Minibinder mutations against a replication-relaxation family protein

The target is a replication-relaxation family protein from Gammaproteobacteria, and the sequence used may be just one domain of it. The binder is a 64-residue minibinder. All structures and binding outcomes here are computed, and nothing has been measured.

Target sequence: MTLEQYNVSHAKRQARNAEKTRLTLRWLREELCSTAELVARRLGIAAVQPVYRFLDSLVAKGLLVRAKYPVDGRQVSVWGLTPHGVAFSLGSPQNSEKIVR

Starting binder: QISSKDIVMFLLDGIYYIRHRRIGKMYAIPESNKNGDAVEVAPEDHPEAARLAEELFREKAARQ

Predicted structure:
Amino acid sequence: MTLEQYNVSHAKRQARNAEKTRLTLRWLREELCSTAELVARRLGIAAVQPVYRFLDSLVAKGLLVRAKYPVDGRQVSVWGLTPHGVAFSLGSPQNSEKIVR
Amino acid sequence: QISSKDIVMFLLDGIYYIRHRRIGKMYAIPESNKNGDAVEVAPEDHPEAARLAEELFREKAARQ
Repeated sequence: MTLEQYNVSHAKRQARNAEKTRLTLRWLREELCSTAELVARRLGIAAVQPVYRFLDSLVAKGLLVRAKYPVDGRQVSVWGLTPHGVAFSLGSPQNSEKIVR
Repeated sequence: QISSKDIVMFLLDGIYYIRHRRIGKMYAIPESNKNGDAVEVAPEDHPEAARLAEELFREKAARQ
């Protein structure tokens, strides 16, 4: 793999991740909270485990909060927006990309 | 399976609340202990949070 091929591949992965983040944050702003299964369905991702990890990566960035609570004797996890996540979802990350230099 | 229509989560005065309308329960997580287990709380002990939860459910239903 050449350096150029690596750089293109890396940029594509980052673009996909940024789009997933934008869609997920907008979705959570509209729905107020969600399970990983519902996010997976809305993103068109068949497996829930990668979505669980993706949501927790957003928690680590301070954009989401995860809560676990019992429903009918089983633990359920839901994610919701933090105030930072709300601001991020309403801001335009595209504006910061226009300023390169 | 849980429907997102039955749940709201919000921050009020440093506490994250979850209100689950199907089972009728409410939970709280202090912001200092977020991302952990929620503790069940009585809605009558948290009337402002209970009122906000109902307002959020109405707003959610209006978007549907």

The site centers on target strands spanning Val65 to Val71 and Gln75 to Leu81, flanked by Glu30, Glu31, Leu32 and Cys33 and by Pro83. The starting binder meets it with four strands, their loops and a helix. Each step mutates the running best, initially the starting binder, and is compared with it.

Step 1. V8A with L11M is predicted to be harmful, and neither is kept. Binder Val8, in strand 1, grazes target Leu32 and Cys33, while alanine grazes only Leu32. Met11 rests on target Pro83 as leucine does. Binder Tyr16 gains target Thr82, but Ile18 loses target Ala67. These small shifts do not single out either mutation.

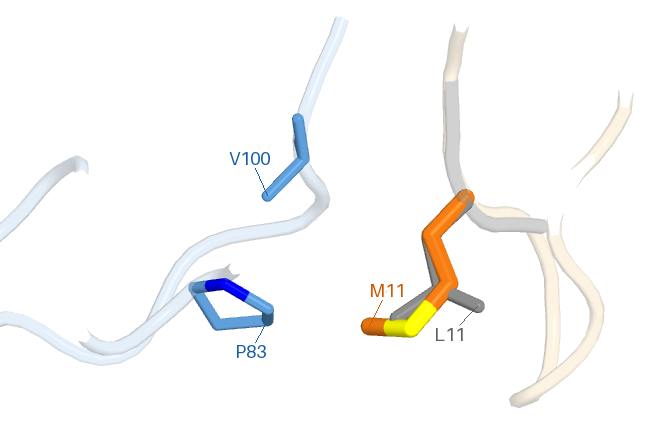
L11M near target Pro83 and Val100, with the old side chain in gray, the new one in orange and target residues in blue. Here and below, any dashes link polar atoms that lie close in one sampled model; the description keeps to bonds found in a majority of the models.

Step 2. I7V, H20N, I23A and A38K together are strongly disfavored by the calculation and are dropped. In the running best, Ile7 touches target Cys33, His20 target Tyr69 and Ile23 target Val71, while Ala38 hydrogen-bonds backbone to backbone with target Lys68. The variant has no reliable binding pose, so the cause cannot be located.

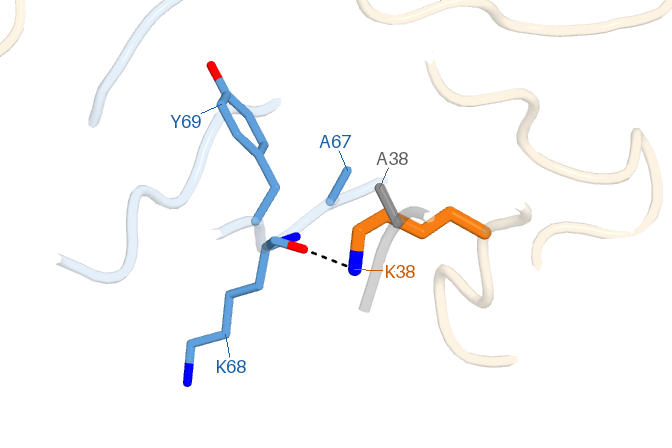
A38K beside target Ala67, Lys68 and Tyr69.

Step 3. With I7L, M9W, G36Q and L56Y, computed binding goes down, and the starting binder remains the running best. Leu7 adds target Tyr69 to its Cys33 contact. Trp9 keeps target Cys33 and trades Val78 for Leu32, Val65 and Gly80. Gln36 and Tyr56 preserve their predecessors' contacts with target Lys68 and Leu32. Elsewhere, binder Ile18 loses target Ala67 and Asn35 loses a backbone hydrogen bond to target Arg66, so the extra bulk may disturb the fit.

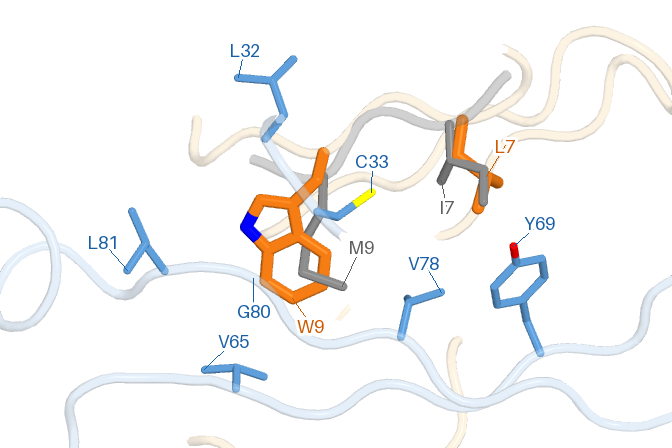
M9W and I7L among target Leu32, Cys33, Val65, Tyr69, Val78 and Gly80.

Step 4. Y27F with K34L increases predicted affinity, and the pair becomes the running best. Binder Phe27, in strand 3, still lies against target Tyr69 but gives up tyrosine's packing and hydrogen bond with target Pro70. Loop residue Leu34 touches target Val65, as lysine did. Binder Lys60 gains a salt bridge to target Glu31, while Asn35 and Gly36 lose backbone hydrogen bonds. Nonpolar side chains may suit these nonpolar partners, but neither mutation can be credited alone.

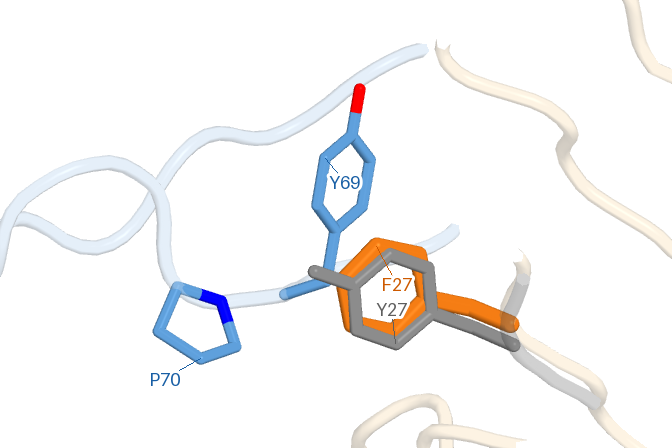
Y27F next to target Tyr69 and Pro70.

Step 5. I29W is predicted to be harmless, though no improvement, and is not kept. The larger ring in strand 3 retains target Ala67 and reaches Val65. Binder Phe27 regains target Pro70 and Gly36 regains its backbone bond with target Lys68, while Ile18 loses target Ala67. Position 29 apparently has room for bulk without rewarding it.

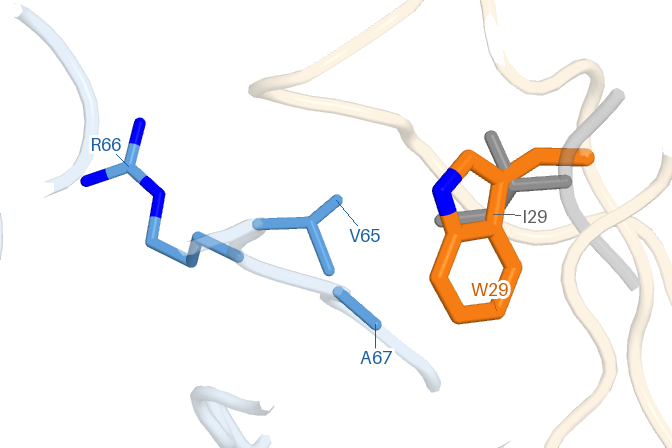
I29W alongside target Val65, Arg66 and Ala67.

Step 6. The calculation disfavors I2M with D37L, leaving the running best unchanged. Met2, in the N-terminal loop, touches target Val76 as isoleucine does. In strand 4, Leu37 leans against target Lys68, which aspartate only brushes in the running best. Removing a negative charge beside a lysine could be costly, but this pair cannot establish that.

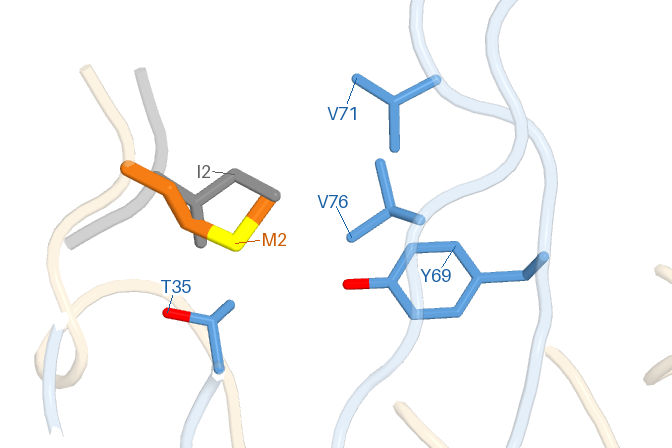
I2M near target Thr35, Tyr69, Val71 and Val76.

Step 7. I2M alone also lowers predicted affinity and is discarded. Met2 reaches target Val71 as well as Val76, while binder Ile23 loses Val71, suggesting that one side chain displaces the other. New contacts, including a salt bridge from binder Arg22 to target Asp72, do not compensate. The loss in step 6 therefore need not come from D37L.

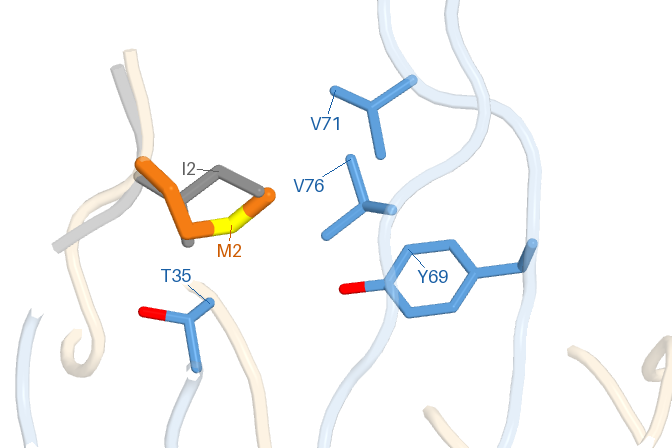
I2M on its own, with target Thr35, Tyr69, Val71 and Val76.

Step 8. S3D leaves computed binding about level and is not adopted. Binder Ser3 only skims target Leu38, and aspartate has no lasting target contact, although neighboring Ile2 picks up target Thr35. This loop position seems peripheral enough to tolerate a charge.

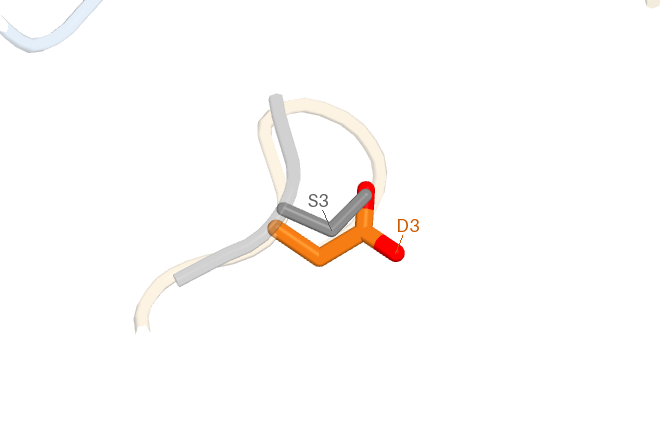
S3D, with no target residue close enough to be drawn.

Step 9. Y16F, H20F, F27W and R63F are together predicted to be very harmful, and none is kept. Beforehand, Tyr16 touches target Val65, His20 and Phe27 share target Tyr69, and Arg63 in the helix hydrogen-bonds to the backbone of target Glu30. Afterward, the binder cannot be placed with confidence. Crowding around Tyr69 and the removal of polar groups are both possible causes.

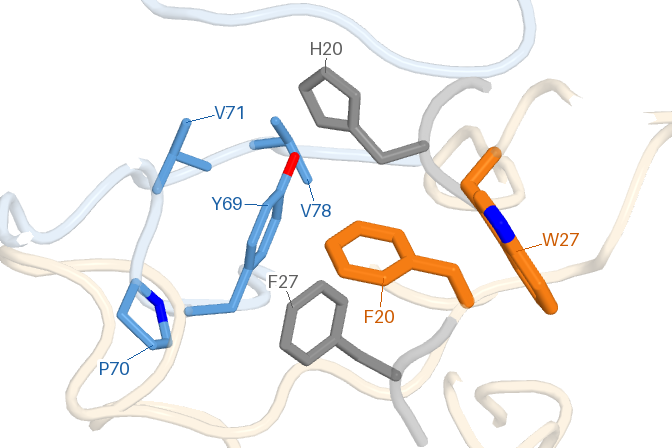
F27W and H20F laid onto the earlier design's pose, near target Tyr69, Pro70, Val71 and Val78.

Step 10. N35E raises computed binding and is carried into the running best. Binder Asn35, in strand 4, has only glancing contact with target Val59 and Arg66, whereas Glu35 hydrogen-bonds through its backbone to target Lys68. The gain comes even though binder Ile23 loses target Val71 and Ile29 loses target Ala67. A negative charge plausibly suits the positive Arg66 and Lys68, although Glu35 makes no salt bridge in this pose.

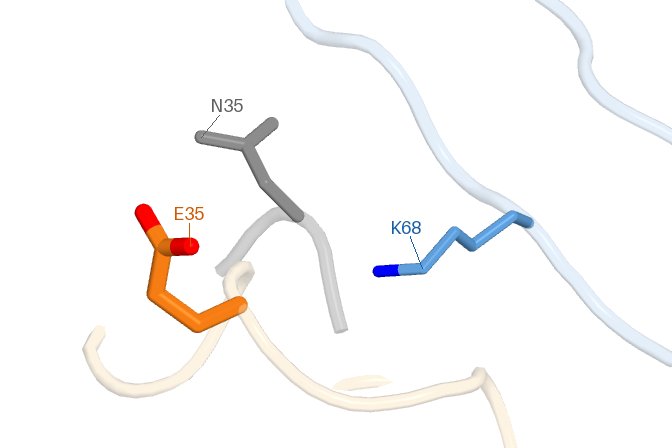
N35E near target Lys68, with the old binder laid onto the new pose.

Step 11. For I2V, predicted affinity decreases, so isoleucine stays. Binder Ile2 rests against target Val76, but valine, one carbon smaller, loses that contact and merely grazes target Leu38. In this version of the binder, the shorter side chain appears not to reach its nonpolar partner.

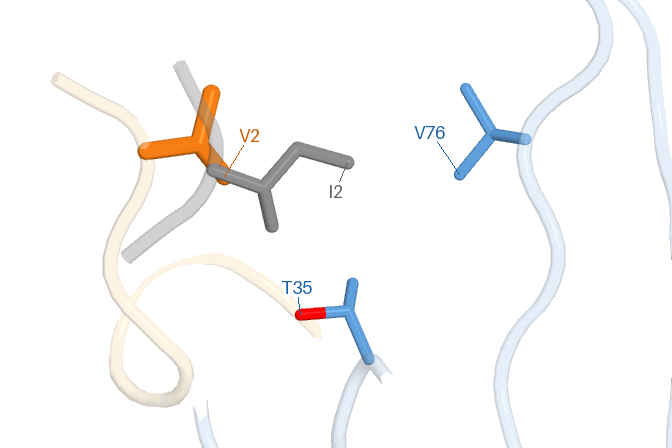
I2V near target Thr35 and Val76.

Step 12. S4R, H20F, D37S and A38V send computed binding far down and are set aside. Each original residue makes a hydrogen bond: Ser4 with target Glu31, His20 with target Tyr69, Asp37 with target Gln75, and Ala38 with the backbone of target Lys68. No dependable pose emerges for the variant. H20F also appears in step 9, which makes it suspect without isolating it.

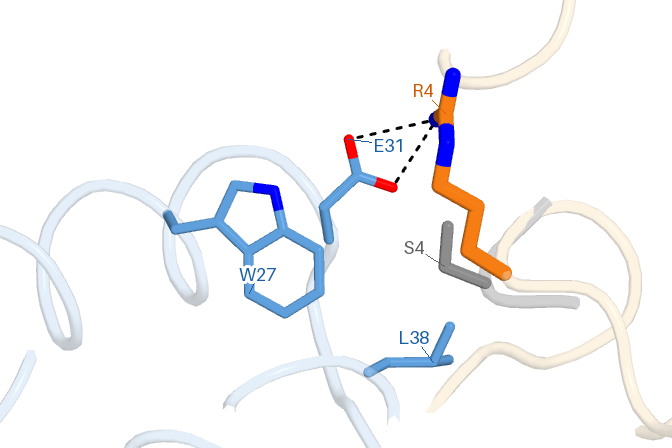
S4R near target Trp27, Glu31 and Leu38.

Step 13. L34Y with G36W is heavily disfavored by the calculation, and the running best stands. Tyr34 loses leucine's contact with target Val65 and finds no steady replacement. Trp36 lies against target Arg66 and forms a backbone bond with Lys68, which glycine only brushed. However, binder His20 and Glu35 lose their hydrogen bonds to target Tyr69 and Lys68. The large rings may shift how this edge of the binder sits.

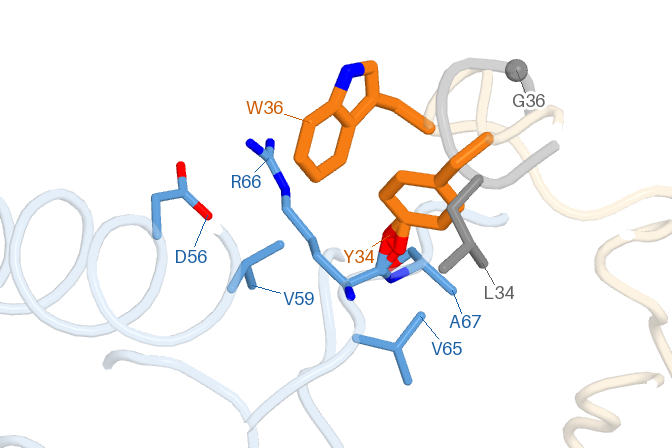
G36W and L34Y near target Val65, Arg66 and Ala67, with the old binder laid onto the new pose.

Step 14. With L11I, I18M, E31S and L34D, predicted affinity drops sharply, and all are discarded. Binder Leu11 normally touches target Pro83, Ile18 target Ala67 and Tyr69, and Leu34 target Val65. The binder's own Glu31 just grazes target Arg101. Several nonpolar contacts are altered at once, and with no trustworthy pose the loss cannot be assigned to any of them.

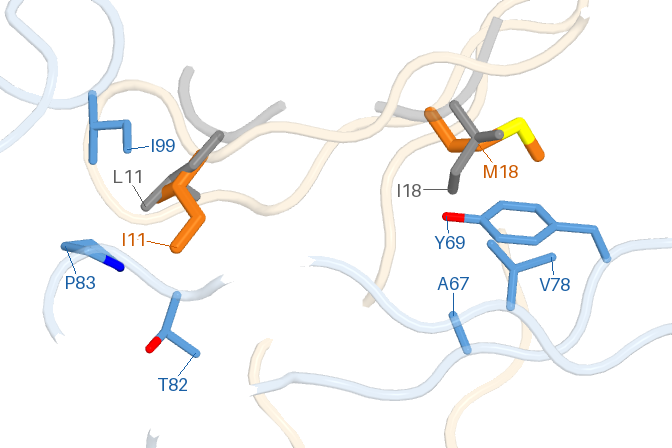
I18M and L11I near target Ala67, Tyr69, Val78, Thr82 and Pro83.

Step 15. Y16F alone is predicted to be very harmful, so tyrosine stays in strand 2. Phe16 keeps target Val65 and adds Thr82, but binder Glu35 loses its bond to target Lys68 and Lys60 its salt bridge to target Glu31. Only a hydroxyl is removed, and it has no identified hydrogen bond to the target, so the local contacts do not explain so large a loss. This mutation may also account for much of step 9.

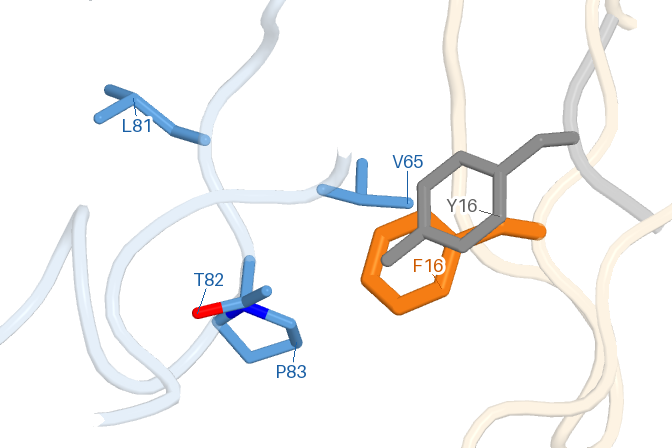
Y16F among target Val65, Leu81, Thr82 and Pro83.

Step 16. H20D with I29M is favored by the calculation, and both join the running best. Like histidine, binder Asp20 touches and hydrogen-bonds to target Tyr69. Met29 settles against target Ala67, which isoleucine by now barely reaches. Binder Ile23 and Phe27 regain target Val71 and Pro70. Leu34 trades target Val65 for a backbone bond with Arg66, while Glu35 loses its bond to target Lys68. Closer packing along this strand may explain the gain, but the mutations share the credit.

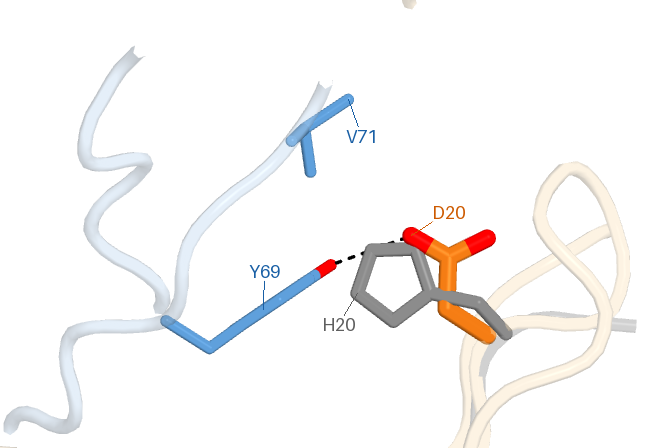
H20D beside target Tyr69 and Val71.

Step 17. I2V, S3D, I7V and L34K are jointly predicted to be helpful and form the new running best. Val2 now touches target Thr35 and Val76, whereas Ile2 had come to graze only Leu38. Asp3 has no steady partner, Val7 keeps target Cys33, and Lys34 keeps the backbone bond with target Arg66. Binder Arg22 gains a salt bridge to target Asp72 as Asp37 loses one to target Lys68. The contrast with step 11 suggests that valine's effect depends on the surrounding sequence.

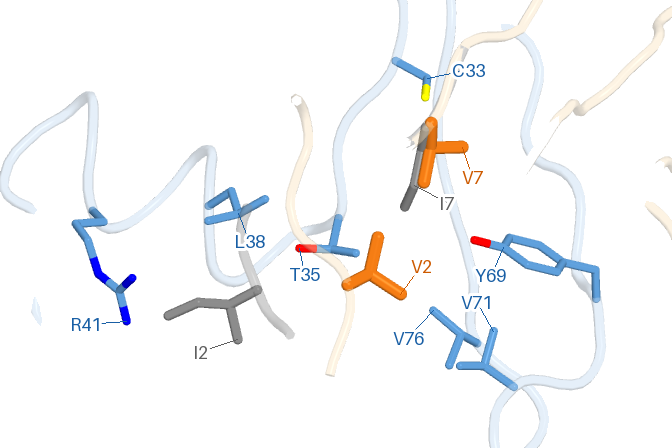
I2V and I7V near target Cys33, Thr35, Leu38, Tyr69 and Val76.

Step 18. I18A brings computed binding down and is not retained. Binder Ile18, in strand 2, presses against target Tyr69, while alanine makes no lasting target contact. Binder Met9 also loses target Cys33, and the return of Asp37's salt bridge to target Lys68 does not make up the difference. The aromatic ring seems to need a sizable nonpolar neighbor here.

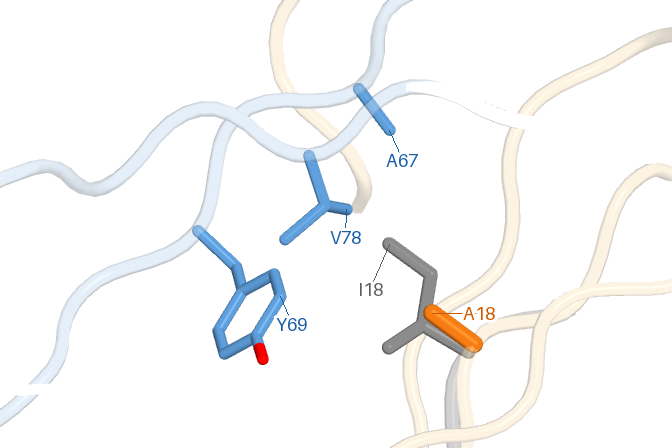
I18A near target Ala67, Tyr69 and Val78.

Step 19. D37E makes little difference to predicted affinity, and aspartate stays. Binder Asp37 lightly touches target Lys68 and Gln75, and the longer glutamate hydrogen-bonds to Gln75. Such a bond may gain little over bonding to water.

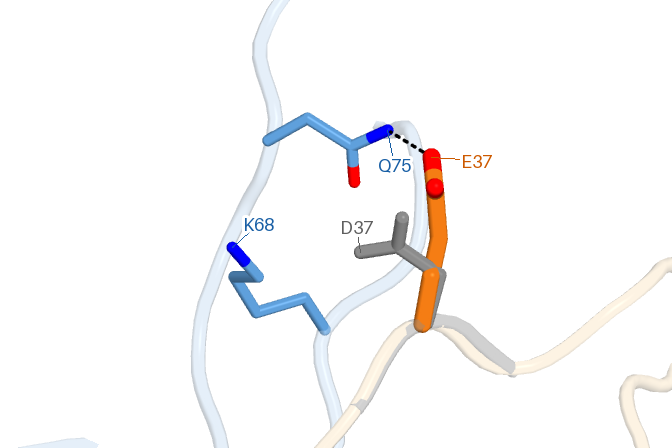
D37E beside target Lys68 and Gln75.

The overall best is the design from step 17, with far higher predicted affinity than the start and a confidently modelled interface. It carries I2V, S3D, I7V, H20D, Y27F, I29M and N35E, with position 34 back at lysine.

Final binder: QVDSKDVVMFLLDGIYYIRDRRIGKMFAMPESNKEGDAVEVAPEDHPEAARLAEELFREKAARQ

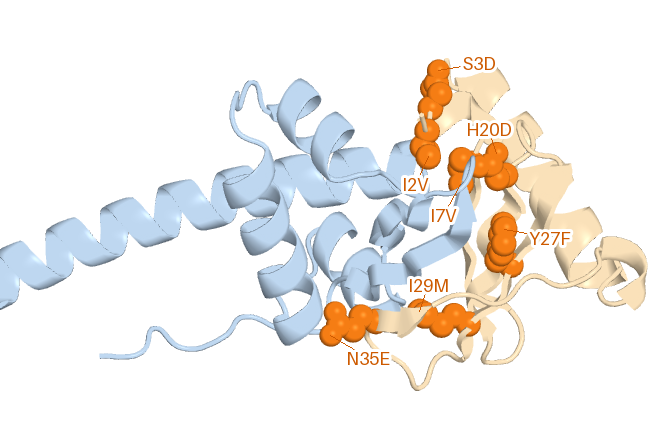
The whole final complex, with the target in pale blue, the binder in pale orange and side chains that differ from the start as orange spheres.

The predictions favor a binder that surrounds target Tyr69 with nonpolar side chains, here Ile18, Ile23 and Phe27, and offers it a hydrogen-bond partner, here Asp20. Binder positions 34, 36 and 38 pair through their backbones with target Arg66 and Lys68. Glutamate at 35 is the only mutation favored on its own, and in the final model it forms a salt bridge with target Arg66, despite lying near target Asp56.

Moderate-sized nonpolar residues cover the rest: binder Val2 on target Thr35 and Val76, Val7 and Met9 on target Cys33, Val8 and Leu56 on target Leu32, Leu11 on target Pro83, and Met29 on target Ala67. Position 16, against target Val65, strongly prefers tyrosine to phenylalanine in the calculation. At the rim, binder Ser4, Lys60 and Arg63 hydrogen-bond to target Glu31 or Glu30, and Arg22 pairs with target Asp72.

Positions 3, 29 and 37 tolerate some variation. The predictions argue against removing the Tyr16 hydroxyl, shrinking Ile18 to alanine, using methionine at 2, or placing large rings at 34 and 36 together. Added contacts alone are a poor guide, since several variants gain them while computed binding stays level or falls.